# Designing an antibody Fv against RNA polymerase subunit epsilon

The target is DNA-directed RNA polymerase subunit epsilon from Aerococcaceae: MIFKVFYQETTNEAPRREYTKTMYVEANAVSEVREYLSETTPYMIEHITEISGDFLEYEKENNPDFEVVKP

The starting Fv, with heavy (HC) and light (LC) chains each numbered sequentially: VH: EVQLVESGGGLVQPGGSLRLSCAASGYTSASKTFNWVRQAPGKGLEWVGDIFSPLGITNYNQNFKDRFTISRDKSKNTAYLQMNSLRAEDTAVYYCARRQRLGDRVYGLAYWGQGTLVTVSS VL: DIQMTQSPSSLSASVGDRVTITCRASESIPPAWLRFLNWFQQKPGKAPKLLIYSASTLQSGVPSRFSGSGSGTDFTLTISSLQPEDFATYYCHQRTRYSQAFGQGTKVEIK

A model of the two together, with the target as the first chain:
Amino acid sequence: MIFKVFYQETTNEAPRREYTKTMYVEANAVSEVREYLSETTPYMIEHITEISGDFLEYEKENNPDFEVVKP
Amino acid sequence: EVQLVESGGGLVQPGGSLRLSCAASGYTSASKTFNWVRQAPGKGLEWVGDIFSPLGITNYNQNFKDRFTISRDKSKNTAYLQMNSLRAEDTAVYYCARRQRLGDRVYGLAYWGQGTLVTVSS
Amino acid sequence: DIQMTQSPSSLSASVGDRVTITCRASESIPPAWLRFLNWFQQKPGKAPKLLIYSASTLQSGVPSRFSGSGSGTDFTLTISSLQPEDFATYYCHQRTRYSQAFGQGTKVEIK
Repeated sequence: MIFKVFYQETTNEAPRREYTKTMYVEANAVSEVREYLSETTPYMIEHITEISGDFLEYEKENNPDFEVVKP
Repeated sequence: EVQLVESGGGLVQPGGSLRLSCAASGYTSASKTFNWVRQAPGKGLEWVGDIFSPLGITNYNQNFKDRFTISRDKSKNTAYLQMNSLRAEDTAVYYCARRQRLGDRVYGLAYWGQGTLVTVSS
Repeated sequence: DIQMTQSPSSLSASVGDRVTITCRASESIPPAWLRFLNWFQQKPGKAPKLLIYSASTLQSGVPSRFSGSGSGTDFTLTISSLQPEDFATYYCHQRTRYSQAFGQGTKVEIK
């Protein structure tokens, strides 16, 4: 499964929408993605959602930086 | 308590291959990411790569990515370093290291094994 | 890949001296990523020992004469009053998103 992660890189006290970034991780559950990022990054995770089918293809076609973190 | 034990080191000829193991024991308080770090005789520390065991996600020092492969066996709580096309400059002590867990985050590289010696010589 | 450059490569000092070791990153380190900036002590024949993590936080069991500071590209390890047991090699270390690097090391010798 592919998960889209919404996160911030900053340590600012209040998160700001204009600082939200996205990345994609292949995993079997949301909990695995959350654990991976907590061990390997300082990111503040806002939201994680699974993407598949046409929504996934839309992301591939419309995000020039689309890249999935996977094994 | 957390213990890391490297094994599989030894003498190998140039062009040869060797697989190192890092067995972790001690339950739960350390990072699930294994780091491989090497040190040639009289030289400094060099990060080789890492693996996040649950997902098998790896990162490599660019200098090694074509010859070295990191893998794991989750059931044995063990990471592996497969080294191919070995050269004299790969002669080193190879360490395994893991971060400490403090709350929901991991920090440092607090846990180290004693290392295993790899000697590449004719 | 990030590179870390330490200075000096070696130094000689007397017991009681203040020792400062510097580390320069090849790129500026964002504040959040300072969590992964570490300092290590290594004695001959031993694995490295963590001294400082998160740039300035002292590891449990490490004497308070050790301290770390810095931001951006420039980081320092300071030993406020050098002791005989501090005779060792010191390394800085940083993780970025996909890479990690050690400095080349600083050997501290007692005069």

All structures and binding outcomes here are computational predictions, and none comes from an assay.

## The heavy chain and the target helix

HC Leu55, in CDR-H2, rests against target Ala27 and Glu32, while HC Val106, in CDR-H3, lies against Glu39. True or false: relative to the parent (the best design so far), HC Leu55His with HC Val106His would favor binding.

Result: False; it is predicted to disfavor binding, and the parent stays. The mutant docks differently, with HC His55 on target Asp54 and Phe55, and HC His106 on Glu61. Polar rings may fit poorly where aliphatic side chains sat, though either mutation could be responsible.

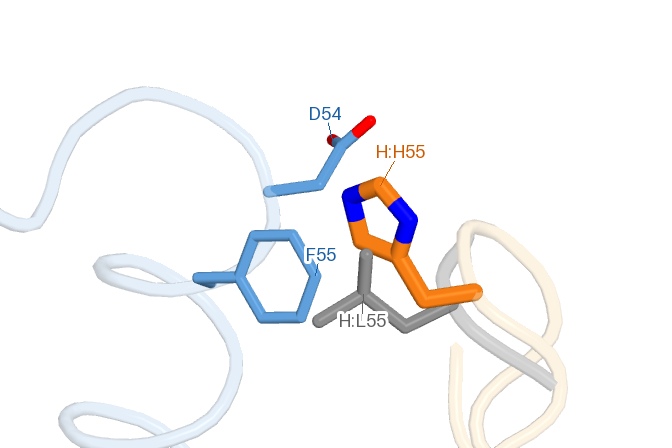
HC Leu55His near target Asp54 and Phe55, with the old binder laid onto the new pose, the old side chain gray, the new one orange and target residues blue. Each close-up shows one of several predicted models, with close polar atoms joined by dashes; only those that persist from model to model count as bonds in the text.

HC Pro54, in CDR-H2, only grazes target Glu35. Is HC Pro54Val bad news for binding?

Result: No, it is good news for predicted binding, and this mutant becomes the parent. HC Val54 settles against Glu32 on the target helix, and HC Ile57 reaches Lys70. Removing proline's constraint may let the loop sit closer.

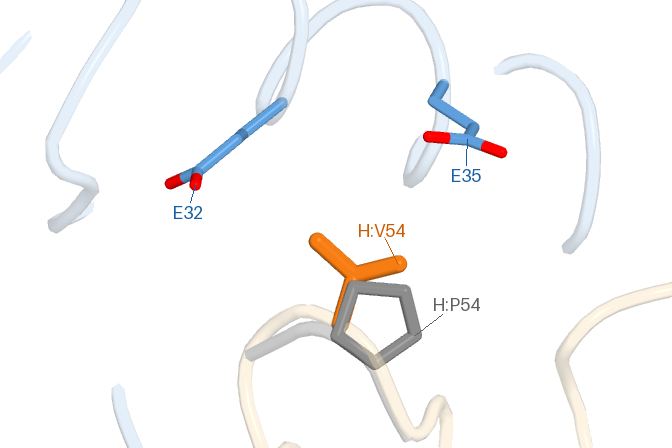
HC Pro54Val beside target Glu32 and Glu35.

HC Phe52, in CDR-H2, lies across target Glu35, Tyr36 and Glu39. LC Tyr98, in CDR-L3, brushes Val69. Should HC Phe52Tyr with LC Tyr98Glu be prioritized when choosing binders to make?

Result: No; predicted binding falls sharply, so the parent stays. HC Tyr52 hydrogen-bonds to Glu35, but LC Glu98 sits near the like charge of target Glu67. HC Thr33 loses its backbone hydrogen bond to Glu39, and LC Arg97 lets go of Tyr36 and Thr41. Repulsion is plausible, although the added hydroxyl may also disturb the fit.

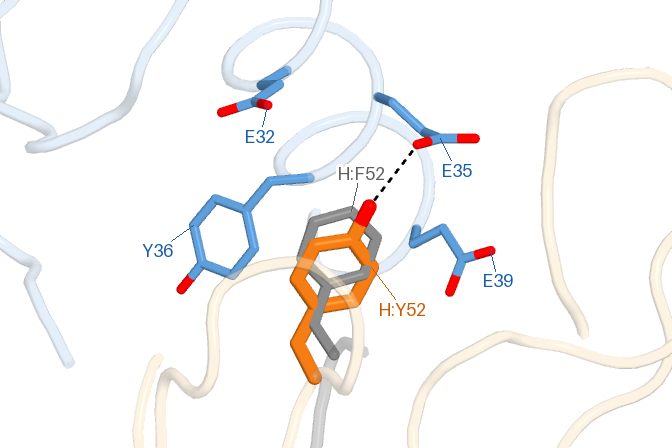
HC Phe52Tyr among target Glu32, Glu35, Tyr36 and Glu39.

## CDR-L1 and CDR-H3

LC Pro31, in CDR-L1, makes glancing contact with target Thr11. Does LC Pro31Glu help, hurt or stay neutral?

Result: Neutral, as predicted; the parent is kept. LC Glu31 has no lasting target contact, so its charge probably faces solvent at little cost.

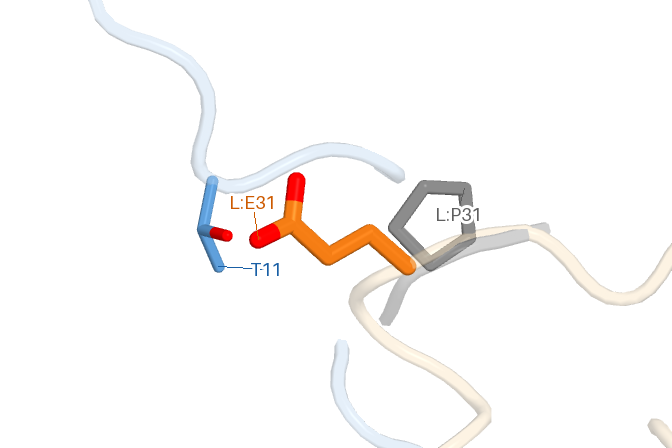
LC Pro31Glu near target Thr11.

HC Ala110, in CDR-H3, makes no consistent contact with the target. What would you expect from HC Ala110Gly?

Result: Expect roughly unchanged binding; the parent is kept. HC Gly110 also stays off the target. HC Asp104 gains a backbone hydrogen bond to target Ser38, with no evident net benefit.

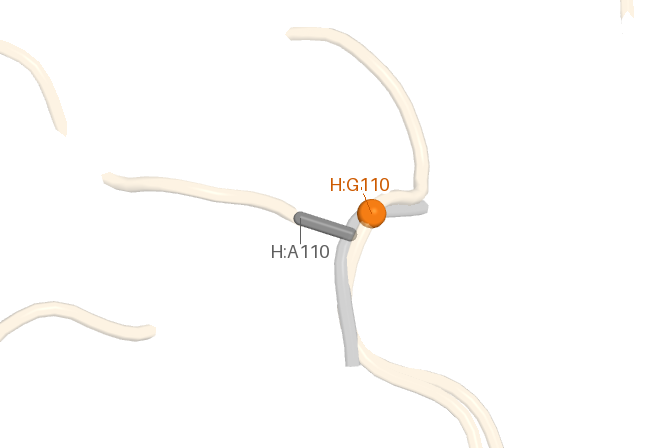
HC Ala110Gly, with no target residue close enough to draw.

## Around target Tyr36 and Glu39

HC Phe52 covers target Glu35, Tyr36 and Glu39, and HC Arg101, in CDR-H3, leans on Glu39 and forms a salt bridge with it. What happens to affinity with HC Phe52Leu and HC Arg101Lys?

Result: Predicted affinity falls, and the parent stays. HC Leu52 touches Tyr36 and Thr40, while HC Lys101 merely skims Glu35. HC Asp104 gains a backbone hydrogen bond to Ser38, but both mutated positions leave Glu39, which probably costs more. Keeping the positive charge does not preserve the salt bridge here.

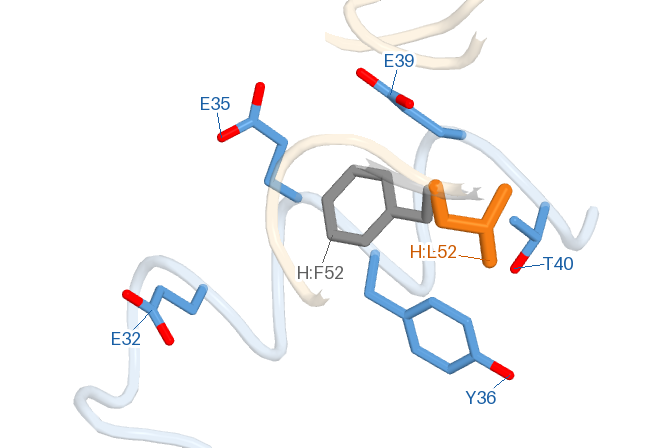
HC Phe52Leu among target Glu35, Tyr36, Glu39 and Thr40.

HC Ile57, in CDR-H2, contacts target Tyr36, Val69, Lys70 and Pro71. LC Arg97, in CDR-L3, hydrogen-bonds to Tyr36 and rests on Thr41 and Tyr43. True or false: HC Ile57Leu with LC Arg97Glu would favor binding.

Result: False; it is predicted to disfavor binding strongly, and the parent stays. No reliable binding arrangement emerges, so contacts cannot explain the loss. Reversing a charge against this acidic target is one suspect, and the altered branching at HC 57 is another.

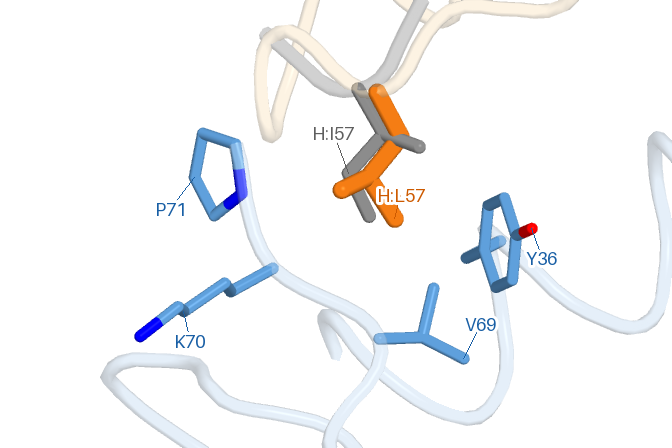
HC Ile57Leu with target Tyr36, Val69, Lys70 and Pro71.

HC Ser53, in CDR-H2, has no stable target contact, while LC Arg97 engages target Tyr36, Thr41 and Tyr43. Is HC Ser53Leu with LC Arg97Met bad news for binding?

Result: No, predicted binding improves, and both mutations enter the parent. HC Leu53 remains off the target. LC Met97 gives up the hydrogen bond but nestles against Tyr36, Thr40, Thr41 and Tyr43. A flexible, uncharged chain plausibly suits these rings and threonine methyls, though an indirect contribution from HC Leu53 remains possible.

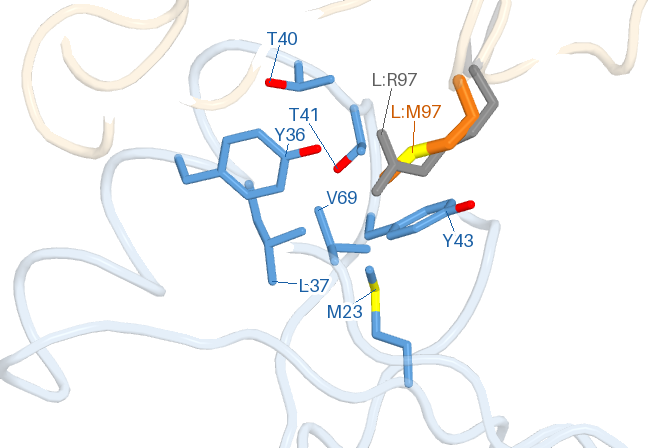
LC Arg97Met among target Met23, Tyr36, Thr40, Thr41 and Tyr43.

In this parent, HC Phe52 still spans target Glu35, Tyr36 and Glu39. Should HC Phe52Leu on its own be prioritized?

Result: No; predicted binding falls, and the parent stays. HC Leu52 holds only Glu39. The light chain gains contacts with target Glu9, Met23 and Pro42, but HC Lys32, HC Val54 and HC Leu55 lose their packing against Glu35, Glu32 and Ala27, respectively. The broad ring seems to seat its neighbors as well as itself.

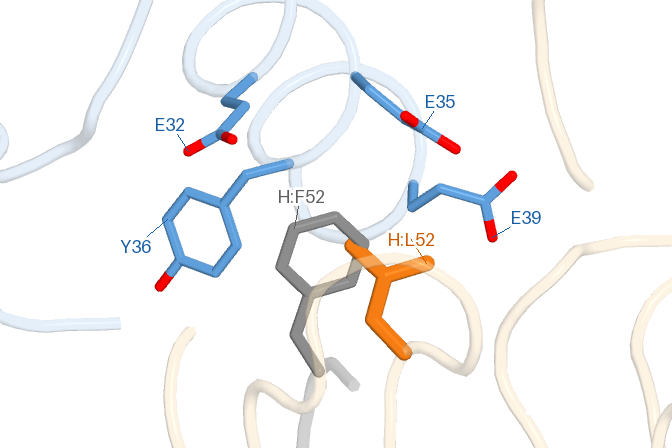
HC Phe52Leu beside target Glu35, Tyr36 and Glu39.

HC Phe52 lies along the target helix, and HC Arg101 pairs with its Glu39. Does HC Phe52Asn with HC Arg101Gly help, hurt or stay neutral?

Result: It hurts predicted binding greatly, and the parent stays. The mutant cannot be placed on the target with confidence. Removing both the ring and the salt-bridging side chain probably leaves too little grip on the helix.

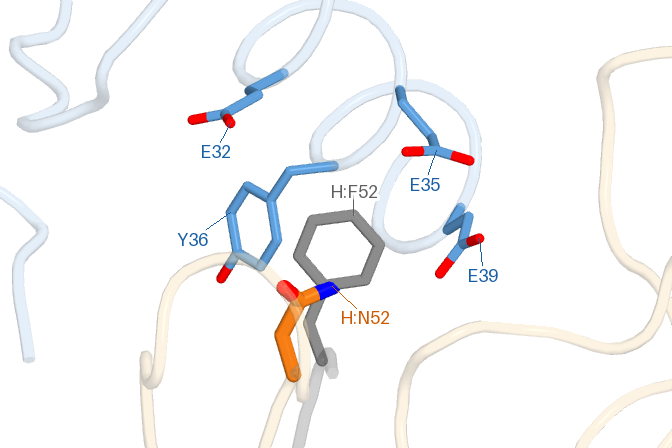
HC Phe52Asn with target Glu32, Glu35, Tyr36 and Glu39.

## Target Val69 and the neighboring helix

LC Leu37, in the framework, makes no regular target contact, and LC Tyr98 just reaches target Val69. What would you expect from LC Leu37Phe with LC Tyr98Phe?

Result: Expect stronger binding, probably; both mutations join the parent. LC Phe98 now packs against Val69, and LC Trp33 gains a hydrogen bond to target Glu9. A ring without a hydroxyl may suit valine's nonpolar surface better. LC Phe37 stays off the target but could help by adjusting the framework.

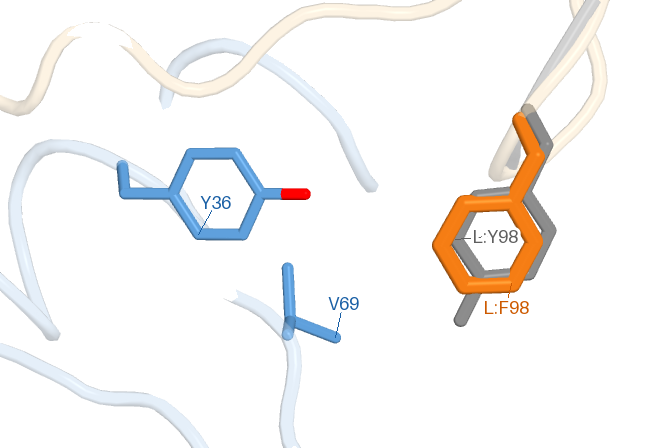
LC Tyr98Phe near target Tyr36 and Val69.

HC Val106 sits against target Glu39. What happens to affinity when HC Val106Ser is introduced?

Result: Predicted affinity falls steeply, and the parent stays. HC Ser106 hardly reaches Glu39, HC Thr33 loses both hydrogen bonds to that residue, and HC Ile57 leaves Pro71. New hydrogen bonds from HC Arg99 and LC Arg35 to the target backbone do not compensate. Valine probably braces the hydrocarbon stem of Glu39, positioning it for its polar partners.

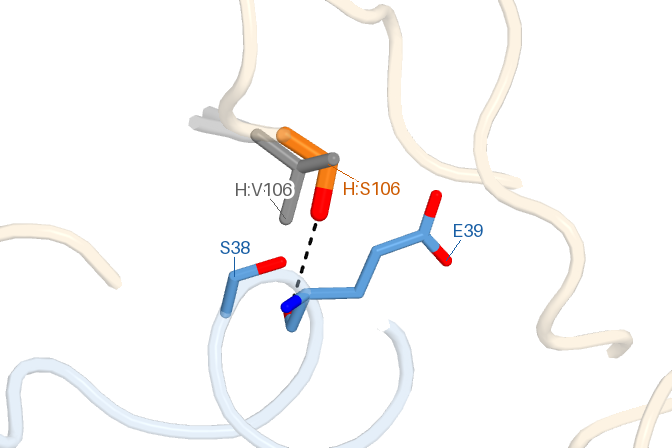
HC Val106Ser beside target Ser38 and Glu39.

HC Leu55 touches target Ala27 and Glu32, and HC Ile57 touches Tyr36 and Val69 through Pro71. True or false: HC Leu55Tyr with HC Ile57Phe would favor binding.

Result: False; predicted binding is much weaker, and the parent stays. The complex has no dependable modelled arrangement. The two rings may crowd spaces that suit aliphatic chains, but no contacts are available to confirm this.

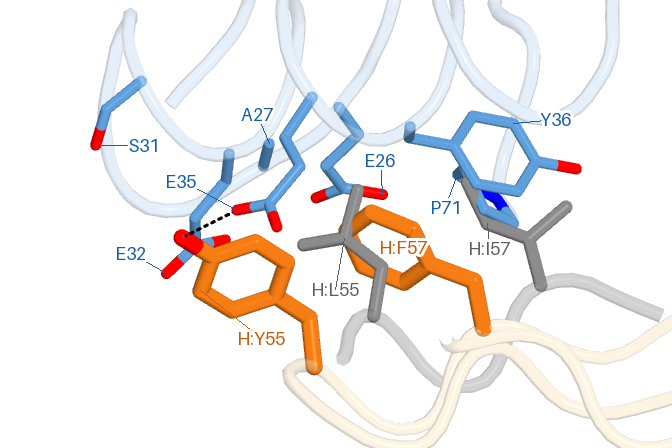
HC Leu55Tyr and HC Ile57Phe with target Ala27, Glu32, Tyr36 and Pro71.

HC Phe52 contacts target Tyr36 and two acidic residues, Glu35 and Glu39. Is HC Phe52Lys bad news for binding?

Result: Yes, very bad news for predicted binding, so the parent stays. HC Lys52 touches only Tyr36 and forms no salt bridge. HC Val54 and HC Leu55 slide onto Glu35, HC Lys32 loses its packing there, and LC Ala32 meets Glu9. Despite the nearby acids, this position appears to need a flat nonpolar surface more than a charge.

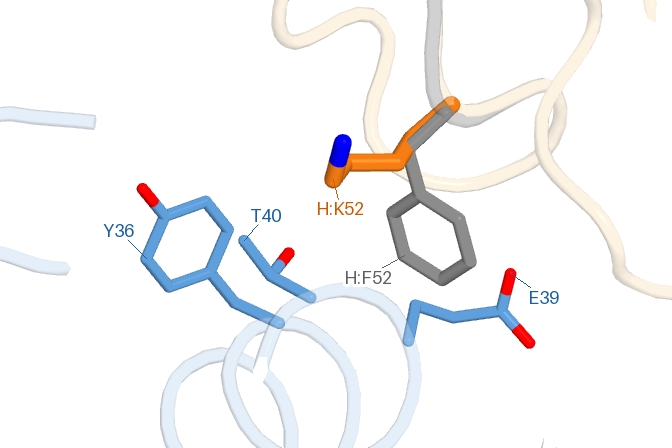
HC Phe52Lys near target Tyr36, Glu39 and Thr40, with the old binder laid onto the new pose.

HC Ile57 and LC Phe98 both contact target Val69, and the isoleucine also meets Tyr36, Lys70 and Pro71. Should HC Ile57Leu with LC Phe98Ile be prioritized?

Result: No; predicted binding drops sharply, and the parent stays. HC Leu57 keeps the same partners, but LC Ile98 loses Val69. LC Met97 comes off Tyr36 and Thr40, and LC Trp33 loses its hydrogen bond to Glu9. This suggests that the ring supports CDR-L3, although HC Ile57Leu, never tried alone, may share the blame.

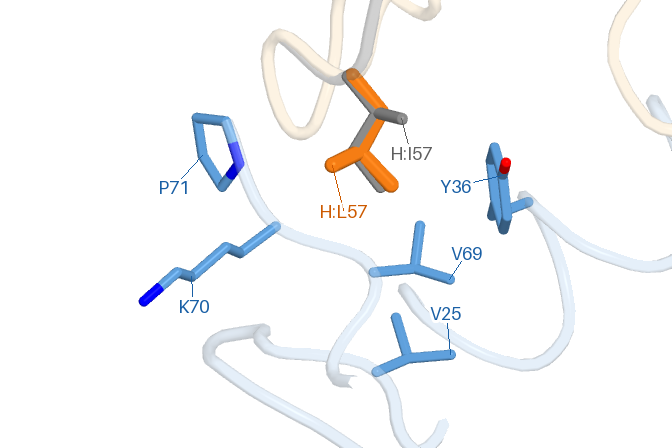
HC Ile57Leu among target Tyr36, Val69, Lys70 and Pro71.

## What this target wants

The best design carries HC Ser53Leu, HC Pro54Val, LC Leu37Phe, LC Arg97Met and LC Tyr98Phe. It has a confidently modelled interface and is predicted to bind far better than the start.

Its sequence: VH: EVQLVESGGGLVQPGGSLRLSCAASGYTSASKTFNWVRQAPGKGLEWVGDIFLVLGITNYNQNFKDRFTISRDKSKNTAYLQMNSLRAEDTAVYYCARRQRLGDRVYGLAYWGQGTLVTVSS VL: DIQMTQSPSSLSASVGDRVTITCRASESIPPAWLRFFNWFQQKPGKAPKLLIYSASTLQSGVPSRFSGSGSGTDFTLTISSLQPEDFATYYCHQRTMFSQAFGQGTKVEIK

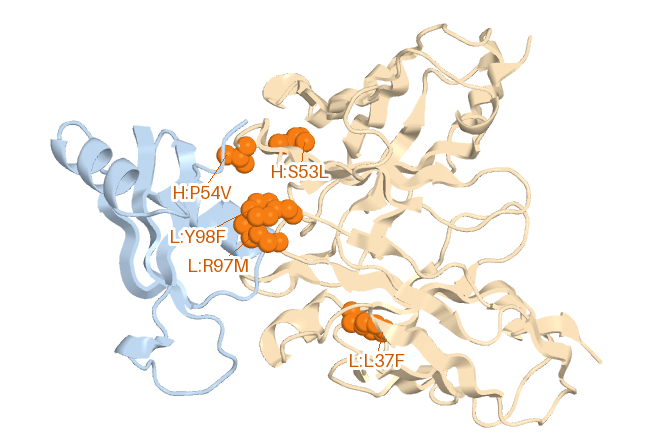
The final complex, with the target pale blue, the binder pale orange and side chains that differ from the start as orange spheres.

The predictions favor a heavy chain that grips the acidic helix with both shape and charge. Phenylalanine at HC 52 covers target Glu35, Tyr36 and Glu39, and no replacement tried there fares as well. Glu39 is held by HC Val106, hydrogen bonds from HC Thr33 and a salt bridge from HC Arg101, while HC Lys32 pairs with Glu35. Aliphatic side chains fill out the contact: HC Val54 and HC Leu55 at Glu32, and HC Ile57 between Tyr36 and Pro71.

On the light chain, the favored designs put methionine at LC 97, among target Met23, Tyr36 and Tyr43, and phenylalanine at LC 98, against Val69. LC Trp33 and LC Phe36 cover the loop around Pro42, and LC Arg35 and LC Arg95 hydrogen-bond to the backbone of Thr41 and Thr40.

The predictions argue against leucine or lysine at HC 52 and serine at HC 106. With less certainty, because the mutations come in pairs, they also discourage acids at LC 97 or LC 98, isoleucine at LC 98, rings at HC 55, and replacing HC Ile57 or HC Arg101.